An arginine in a loop of the target meets the starting binder in three ways: its backbone takes a hydrogen bond, its charge forms a salt bridge, and binder side chains pack against it. The target is a lamin tail domain-containing protein from Zoogloeaceae, possibly a single domain of it, and the design is a 68-residue, three-helix minibinder.

Target sequence: MATATRTLSAALQPVIEYDNPGYSSTILNIDVQNKGAAAVAGWKVLARRTKSAPLRDITPASITAADGNLVVTPSPRAAANLAAAANTQLALNVTLWDRVEIHFQGVGAELVAHWESL

Starting binder sequence: SREELRRLKARLRAMREMLEKYRAYMRSGGKAPVSPADMELFQQIPMNEEYLADMREIERMIRELERQ

Modelled complex:
């Protein structure tokens, strides 16, 4: 179980960082709250296949959004649209990756993130 | 190291298993029963050669470690 608090800037910065121990199927359950006055402006998911490999951008290209205010996994895009004072829940299957990082940007946004592998 | 070799073998096994499930699902025209968890994983598998190339890279790394 891990947490981070980050005041975002115009530049992408990592908020969620996970090193996969690699022993079993791994779902990363993520809770993100935006305590700031502005929405998140952008995000990326970076991952590497092995410790020696570079991080690659694996951000999902497109996911059809469901109707409601409740964001259902596995959409990091919902985090990119995370409005001021809003929360979202994400689940990302990281089983196939050595390390996953989720980066965010947005002047005026302040994220409180919590993640746990199951 | 023995731990790194074990991790790479487990990852390769997981990648092979998921690829086999995905291919079976596609051959069925989407009719094969798939758990919600596996459906989420299918959405994260690229439809290109990168997945296969990564598997081959891991195979090479395993062979190199076994020579040590």
């Amino acid at each position: 179980m891990a947490t981070a608090t980050r005041t975002l800037s115009a530049a992408l910065q990592p908020v969620i960082e996970y090193d996969n121990p690699g022993y079993s199927s791994t779902i990363l359950n993520i809770d993100v709250q935006n305590k700031g006055a502005a929405a998140v402006a952008g995000w990326k998911v970076l991952a590497r296949r092995t410790k020696s490999a570079p991080l690659r951008d694996i951000t999902p290209a497109s996911i059809t959004a469901a109707d409601g205010n409740l964001v259902v996994t596995p959409s990091p895009r919902a985090a990119a649209n995370l409005a001021a004072a809003a929360n979202t829940q994400l689940a990302l299957n990281v089983t196939l990756w050595d390390r996953v990082e989720i980066h965010f940007q947005g002047v005026g946004a302040e994220l409180v993130a919590h993640w746990e592998s199951l | 190291s023995r731990e790194e070799l074990r991790r790479l073998k487990a990852r390769l096994r997981a990648m092979r298993e998921m690829l086999e499930k995905y291919r079976a699902y596609m051959r069925s025209g989407g009719k094969a029963p798939v758990s919600p968890a596996d459906m989420e994983l299918f959405q994260q598998i690229p439809m290109n050669e990168e997945y296969l190339a990564d598997m081959r890279e891991i195979e090479r790394m395993i062979r190199e470690l076994e020579r040590q």

That arginine is R49. Binder helix 1 lies against it and also reaches target P21, W97 and D98. Helix 2 meets the strand residue N93, and helix 3 contacts target R49, T50, R56 and L96. Every structure, and every gain, loss or tie described here, is computed rather than measured. Each variant carries one substitution in the binder and is compared with the incumbent, the best design up to that point. A substitution is kept only when its variant becomes the incumbent.

I58V, in helix 3, is predicted to weaken binding. The isoleucine packs against target T50, whereas the valine variant cannot be placed on the target with confidence. Valine keeps the branched, nonpolar character but is one carbon shorter, so the contact may depend on that extra reach.

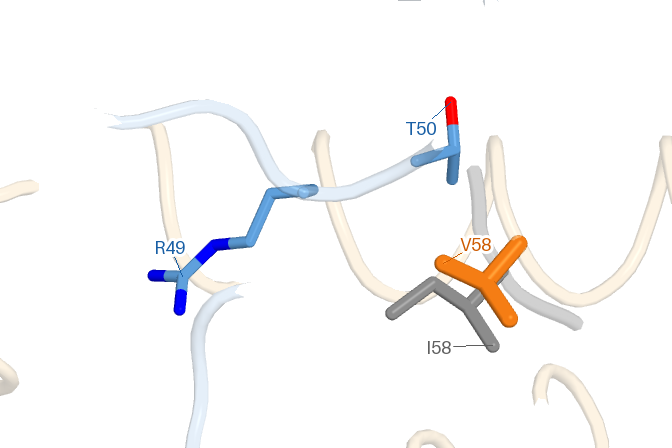
I58V beside target R49 and T50, with the old side chain in gray, the new one in orange and target residues in blue. Each close-up shows one of several predicted models, with close polar atoms joined by dashes; the text goes by what most predictions agree on, which may be fewer bonds.

R7A, in helix 1, comes out behind in the prediction. The arginine donates a hydrogen bond to the backbone of target P21, although it also sits near the like charge of target K51. Alanine makes no lasting contact, the binder shifts, and binder A10 now packs against target Y23. Relieving the possible repulsion apparently does not pay for the lost bond.

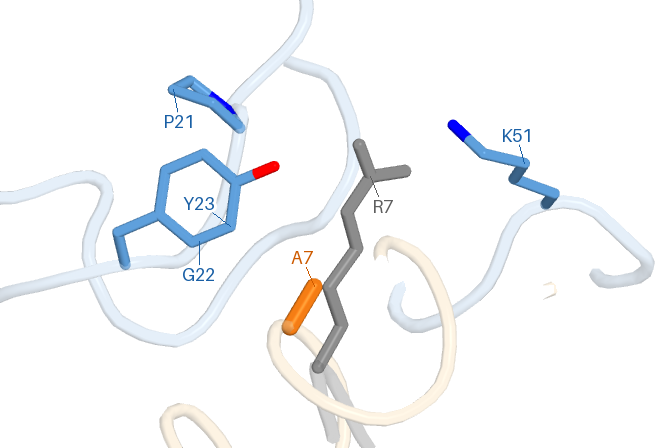
R7A with target P21, G22, Y23 and K51.

With E4I, near the start of helix 1, predicted affinity decreases. The glutamate has no persistent contact with the target, yet the isoleucine variant has no reliable docked arrangement, so contacts do not explain the result. A less favorable helix or a change in long-range electrostatics is possible.

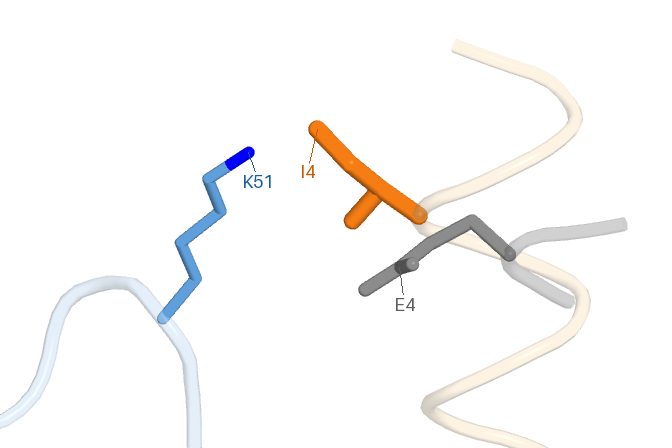
E4I with target K51.

M18I, further along helix 1, is predicted to be beneficial. Neither methionine nor isoleucine touches the target consistently in this comparison, so no direct contact accounts for the gain. The less flexible, branched side chain may alter packing within the binder. The M18I variant becomes the incumbent.

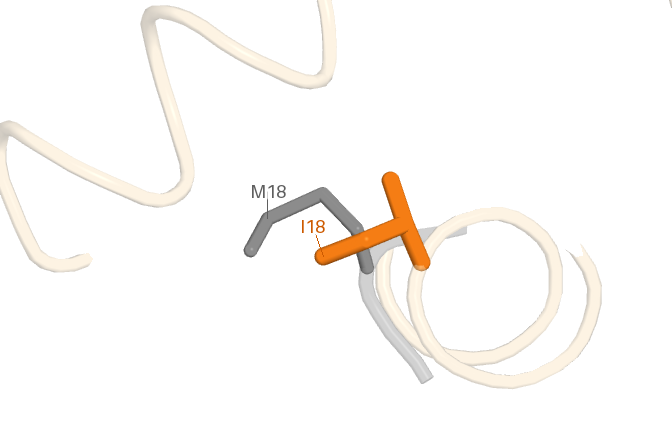
M18I, with no target residue near enough to be drawn.

E50D, in helix 3, comes out behind the new incumbent in the prediction. Glutamate both packs against target R56 and forms a salt bridge with it. Aspartate, one methylene shorter, keeps the salt bridge but loses the packing. This suggests that the length of the side chain contributes alongside its charge.

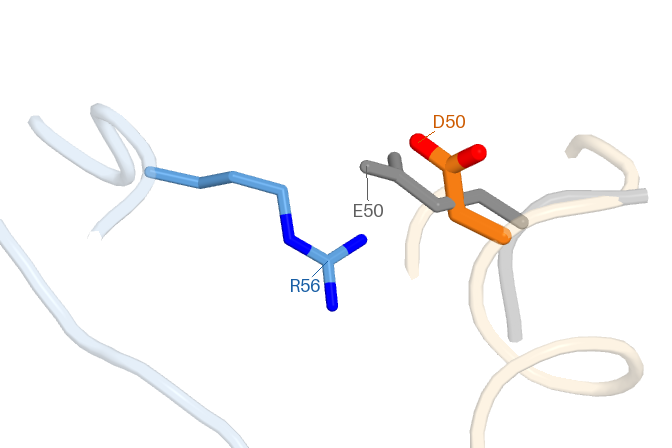
E50D with target R56.

M61H, also in helix 3, is predicted to be deleterious. Methionine rests against target T50, while histidine only grazes target S52. New packing elsewhere, of binder A10 on target Y23 and binder Q44 on target L70, does not compensate. A flexible, nonpolar chain probably fits against the threonine better than a rigid, polar ring.

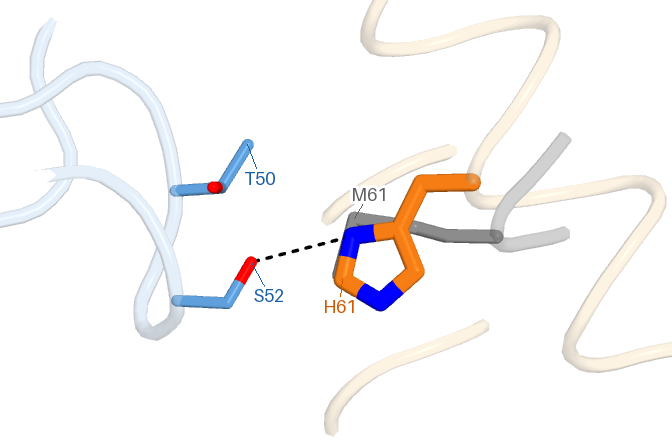
M61H with target T50 and S52.

Predicted affinity decreases with R7F. Phenylalanine packs against target P21 and removes the positive charge near target K51, but it cannot donate the arginine's hydrogen bond to the P21 backbone. Both a small and a large nonpolar replacement thus fall short, which points to the polar contact as the useful feature in this incumbent.

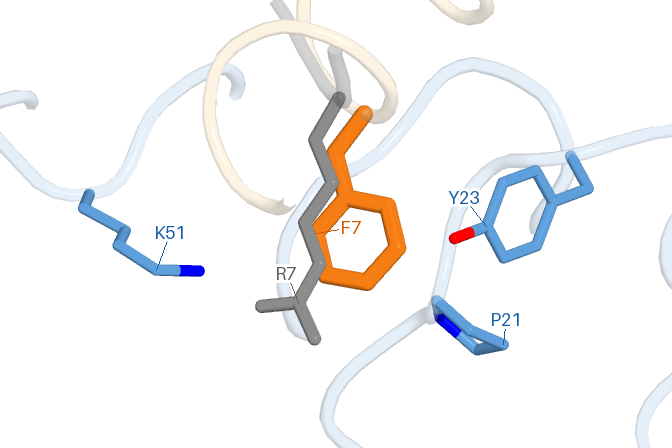
R7F with target P21, Y23 and K51.

L41F, in helix 2, is predicted to weaken binding substantially. Leucine packs against target N93 and L96, and phenylalanine keeps these contacts while adding T95. However, the binder moves: its E40 gains packing against target V71, and its Q44 loses a hydrogen bond to target W97. The ring seems too bulky to fit without disturbing a neighboring interaction.

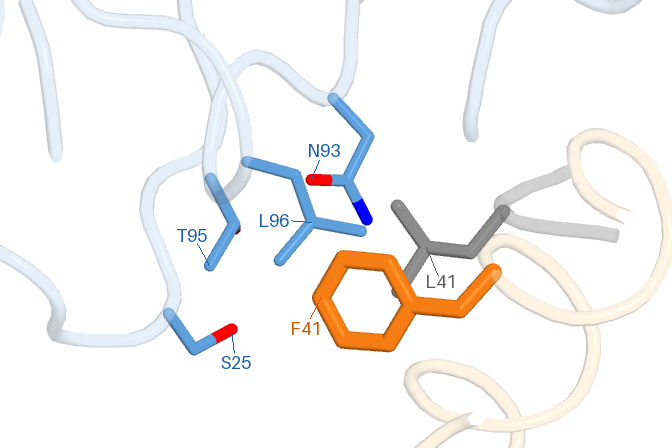
L41F with target S25, N93, T95 and L96.

D54I, in helix 3, comes out far behind in the prediction. The aspartate packs against target R49 and forms salt bridges with both R49 and R56. With isoleucine, the modelled binding arrangement is no longer dependable. A nonpolar side chain cannot pair with these arginines, and leaving their charges without this partner is the likely cost.

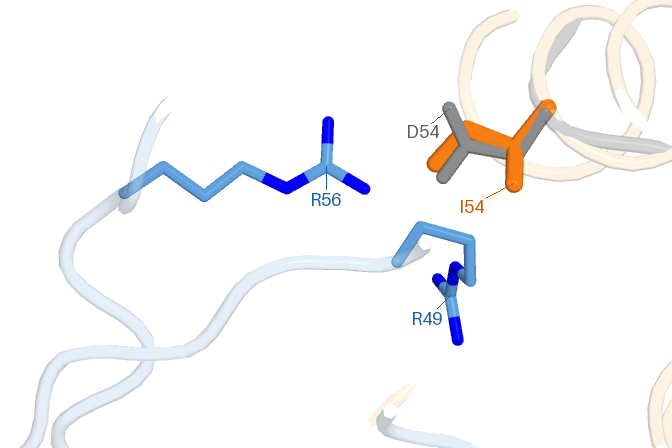
D54I, laid onto the earlier design's pose, with target R49 and R56.

Y51L, in helix 3, is predicted to be deleterious. In the incumbent, the tyrosine makes only light contact with target R49 and L96. Leucine still brushes R49 but no longer reaches L96, and new packing between binder E40 and target V71 does not offset the change. Such faint contacts explain the loss only in part.

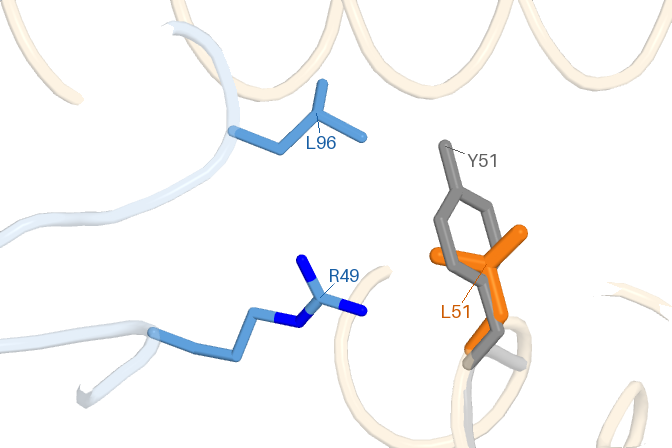
Y51L with target R49 and L96.

E40F, in helix 2, is predicted to be neutral. Glutamate packs against target V72 and N93 and hydrogen-bonds to the N93 backbone. Phenylalanine gives up that bond and packs against target L92 and N93. Nonpolar contact with the strand appears to make up for the lost interactions without exceeding them, and the incumbent keeps E40.

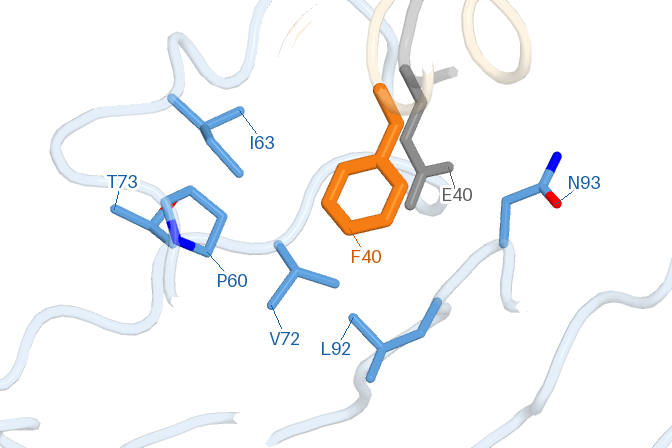
E40F with target P60, I63, V72, T73, L92 and N93.

With Y51V, predicted affinity decreases. Like leucine, valine retains a marginal contact with target R49 and loses the one with L96. The two results suggest that a smaller aliphatic side chain cannot span the same space as tyrosine, although they do not separate the roles of its size, ring and hydroxyl group.

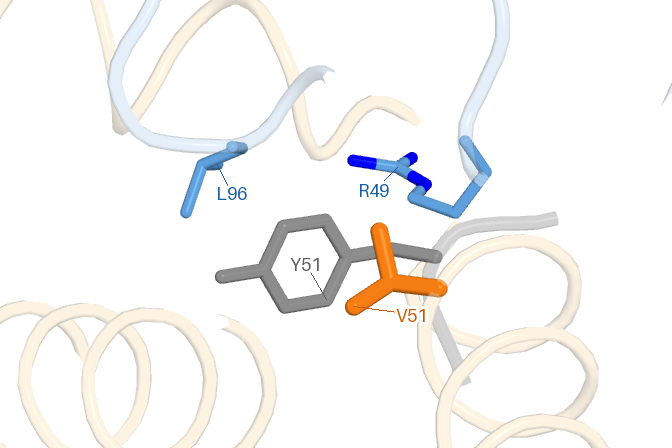
Y51V with target R49 and L96.

R11Y, in helix 1, is predicted to weaken binding greatly. The arginine hydrogen-bonds to the backbone of target R49, packs against target L96 and D98, and forms a salt bridge with D98. The tyrosine variant finds no convincing position on the target. Tyrosine offers bulk and a hydrogen-bond donor, but it lacks the positive charge and flexibility that probably let arginine serve these partners together.

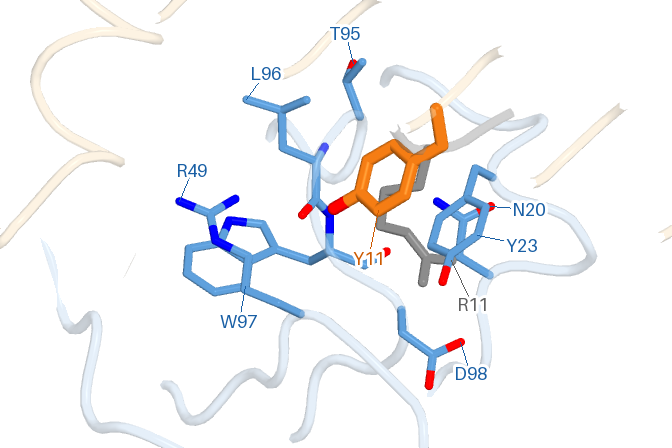
R11Y with target N20, Y23, R49, T95, L96, W97 and D98.

For Q44K, in helix 2, predicted affinity decreases sharply. Glutamine hydrogen-bonds to the backbone of target N93 and to target W97, whereas the placement of the lysine variant is uncertain. An amide can both donate and accept hydrogen bonds. Lysine can only donate, and it brings a charge that this spot may not accommodate.

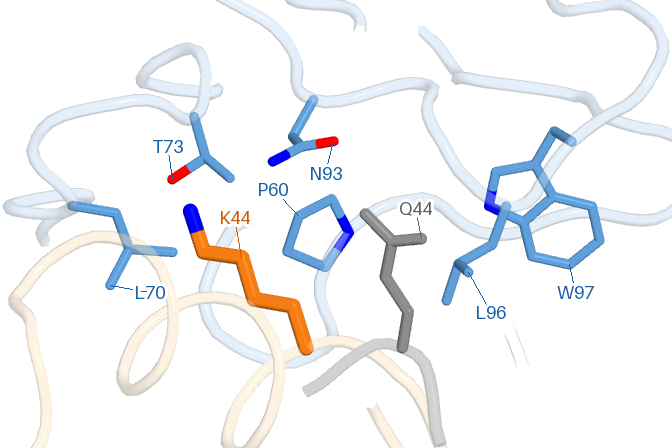
Q44K, laid onto the earlier design's pose, with target P60, L70, T73, N93, L96 and W97.

P36S, in helix 2, comes out about level in the prediction. Proline only skims target V72, and serine has no regular contact, while binder A10 gains packing against target Y23. The proline seems to contribute little directly to the interface. With no clear advantage to serine, P36 stays.

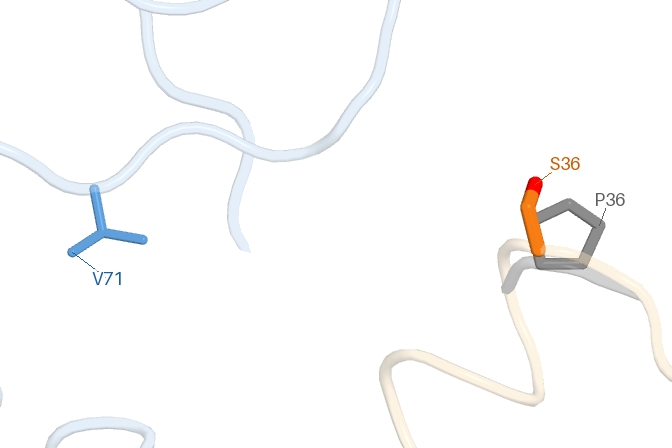
P36S with target V71.

Q44N is predicted to be strongly deleterious. Asparagine preserves the amide on a shorter chain, but it makes neither of the glutamine's hydrogen bonds and has only glancing contact with target R49 and W97. Binder R11 also loses its packing against target L96. Together with Q44K, this suggests that the position needs both an amide and the length to deliver it.

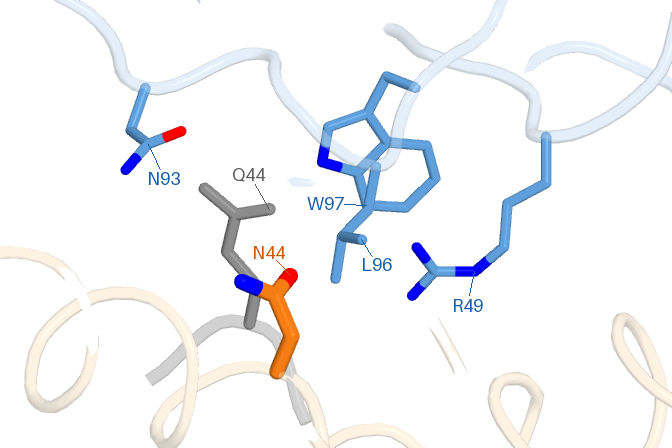
Q44N with target R49, N93, L96 and W97.

R11E comes out far behind in the prediction. In place of the arginine's contacts with target R49, L96 and D98, no well-defined complex emerges. Glutamate cannot donate the backbone hydrogen bond and would put a negative charge near D98. Because uncharged tyrosine also fares very poorly, losing the arginine's interactions may be enough to explain the result, even without repulsion.

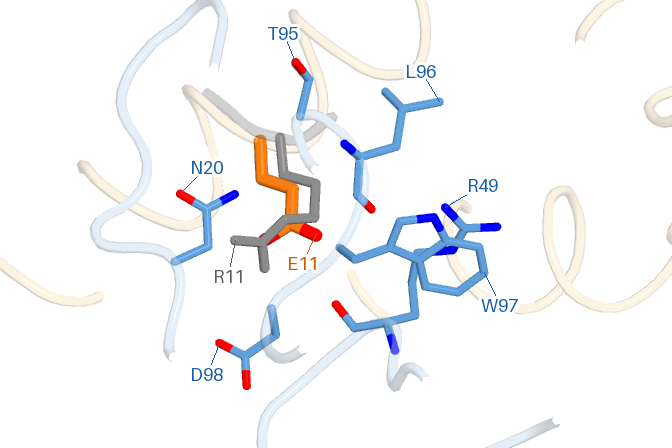
R11E, laid onto the earlier design's pose, with target N20, R49, T95, L96, W97 and D98.

A37S, in helix 2, is predicted to strengthen binding. Alanine makes only slight contact with target N93, whereas serine forms a hydrogen bond with it. The hydroxyl adds little bulk and gives a partner to a polar residue already within reach, which plausibly explains the gain. The variant, carrying M18I+A37S, becomes the incumbent.

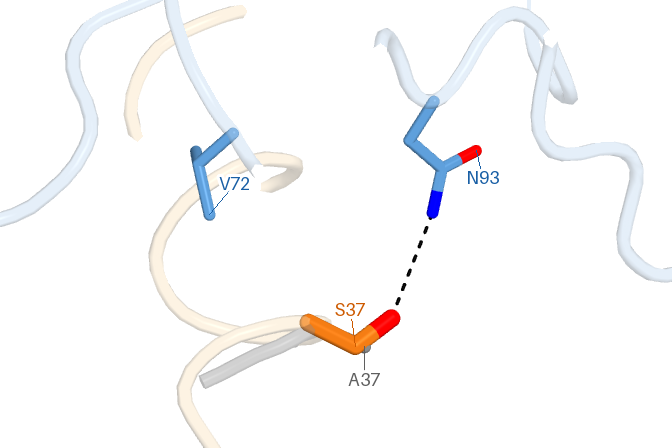
A37S with target V72 and N93.

With A10N, in helix 1, predicted affinity increases. Alanine just touches target G22, while asparagine hydrogen-bonds to its backbone, and binder R6 gains a hydrogen bond to the backbone of target P21. Glycine has no side chain to shield its backbone, so an amide is a reasonable partner for this loop. A10N is kept.

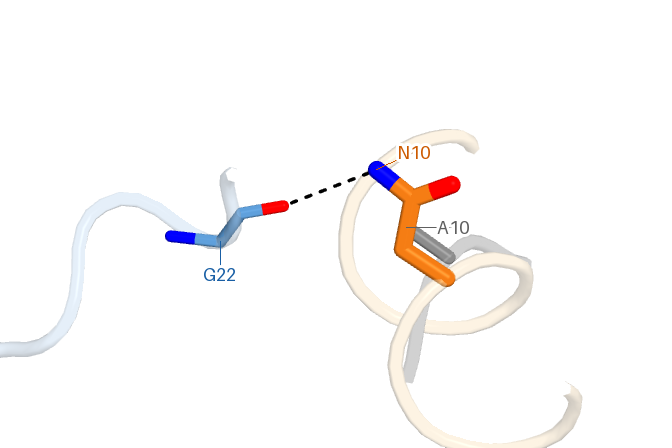
A10N with target G22.

The best design overall carries A10N+M18I+A37S. It comes out far ahead of the starting design in the prediction, and its interface is modelled with confidence.

Final binder sequence: SREELRRLKNRLRAMREILEKYRAYMRSGGKAPVSPSDMELFQQIPMNEEYLADMREIERMIRELERQ

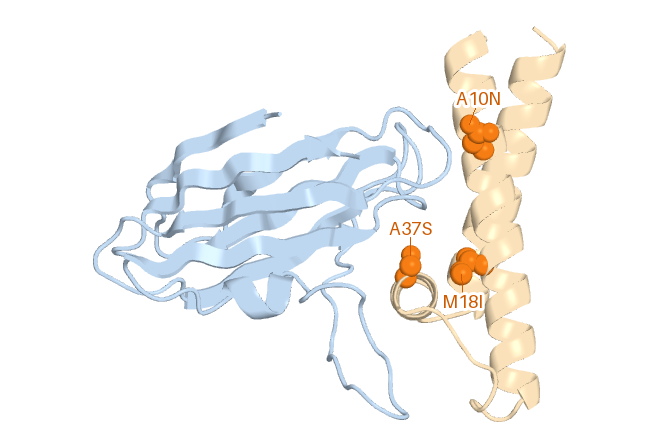
The whole final complex, with the target in pale blue, the binder in pale orange and the side chains that differ from the start as orange spheres.

The predictions favor a binder built around three polar anchors. Position 11 calls for arginine, which links the backbone of target R49 with D98 and packs against L96 and W97. Position 44 calls for glutamine, long enough to hydrogen-bond to both the target N93 backbone and W97. Position 54 calls for an acidic side chain, here aspartate, to pair with target R49 and R56. Binder E50 supports that pairing at R56, where glutamate is preferred to aspartate.

Around these anchors, the predictions favor modestly sized polar groups where alanine only approaches the target: serine at 37 for target N93, and asparagine at 10 for the G22 backbone. In the final complex, binder R6 hydrogen-bonds to the backbone of target P21 and G22. Binder R7 now packs against those residues instead of bonding to them, but it remains preferable to the replacements tried earlier.

The favored nonpolar contacts depend on fit. Binder L41 suits target N93 and L96, while I58 and M61 cover target T50. Isoleucine is favored at 18 and packs against target L96 in the final complex, although that contact is not evident when it is introduced. Tyrosine at 51 and glutamate at 4 are worth retaining despite little or no direct contact, whereas positions 36 and 40 tolerate the substitutions tested. The predictions argue against removing or reversing the anchor charges, shortening the side chains at 44, 50, 51 and 58, and placing lysine at 44, histidine at 61 or a bulky ring at 41.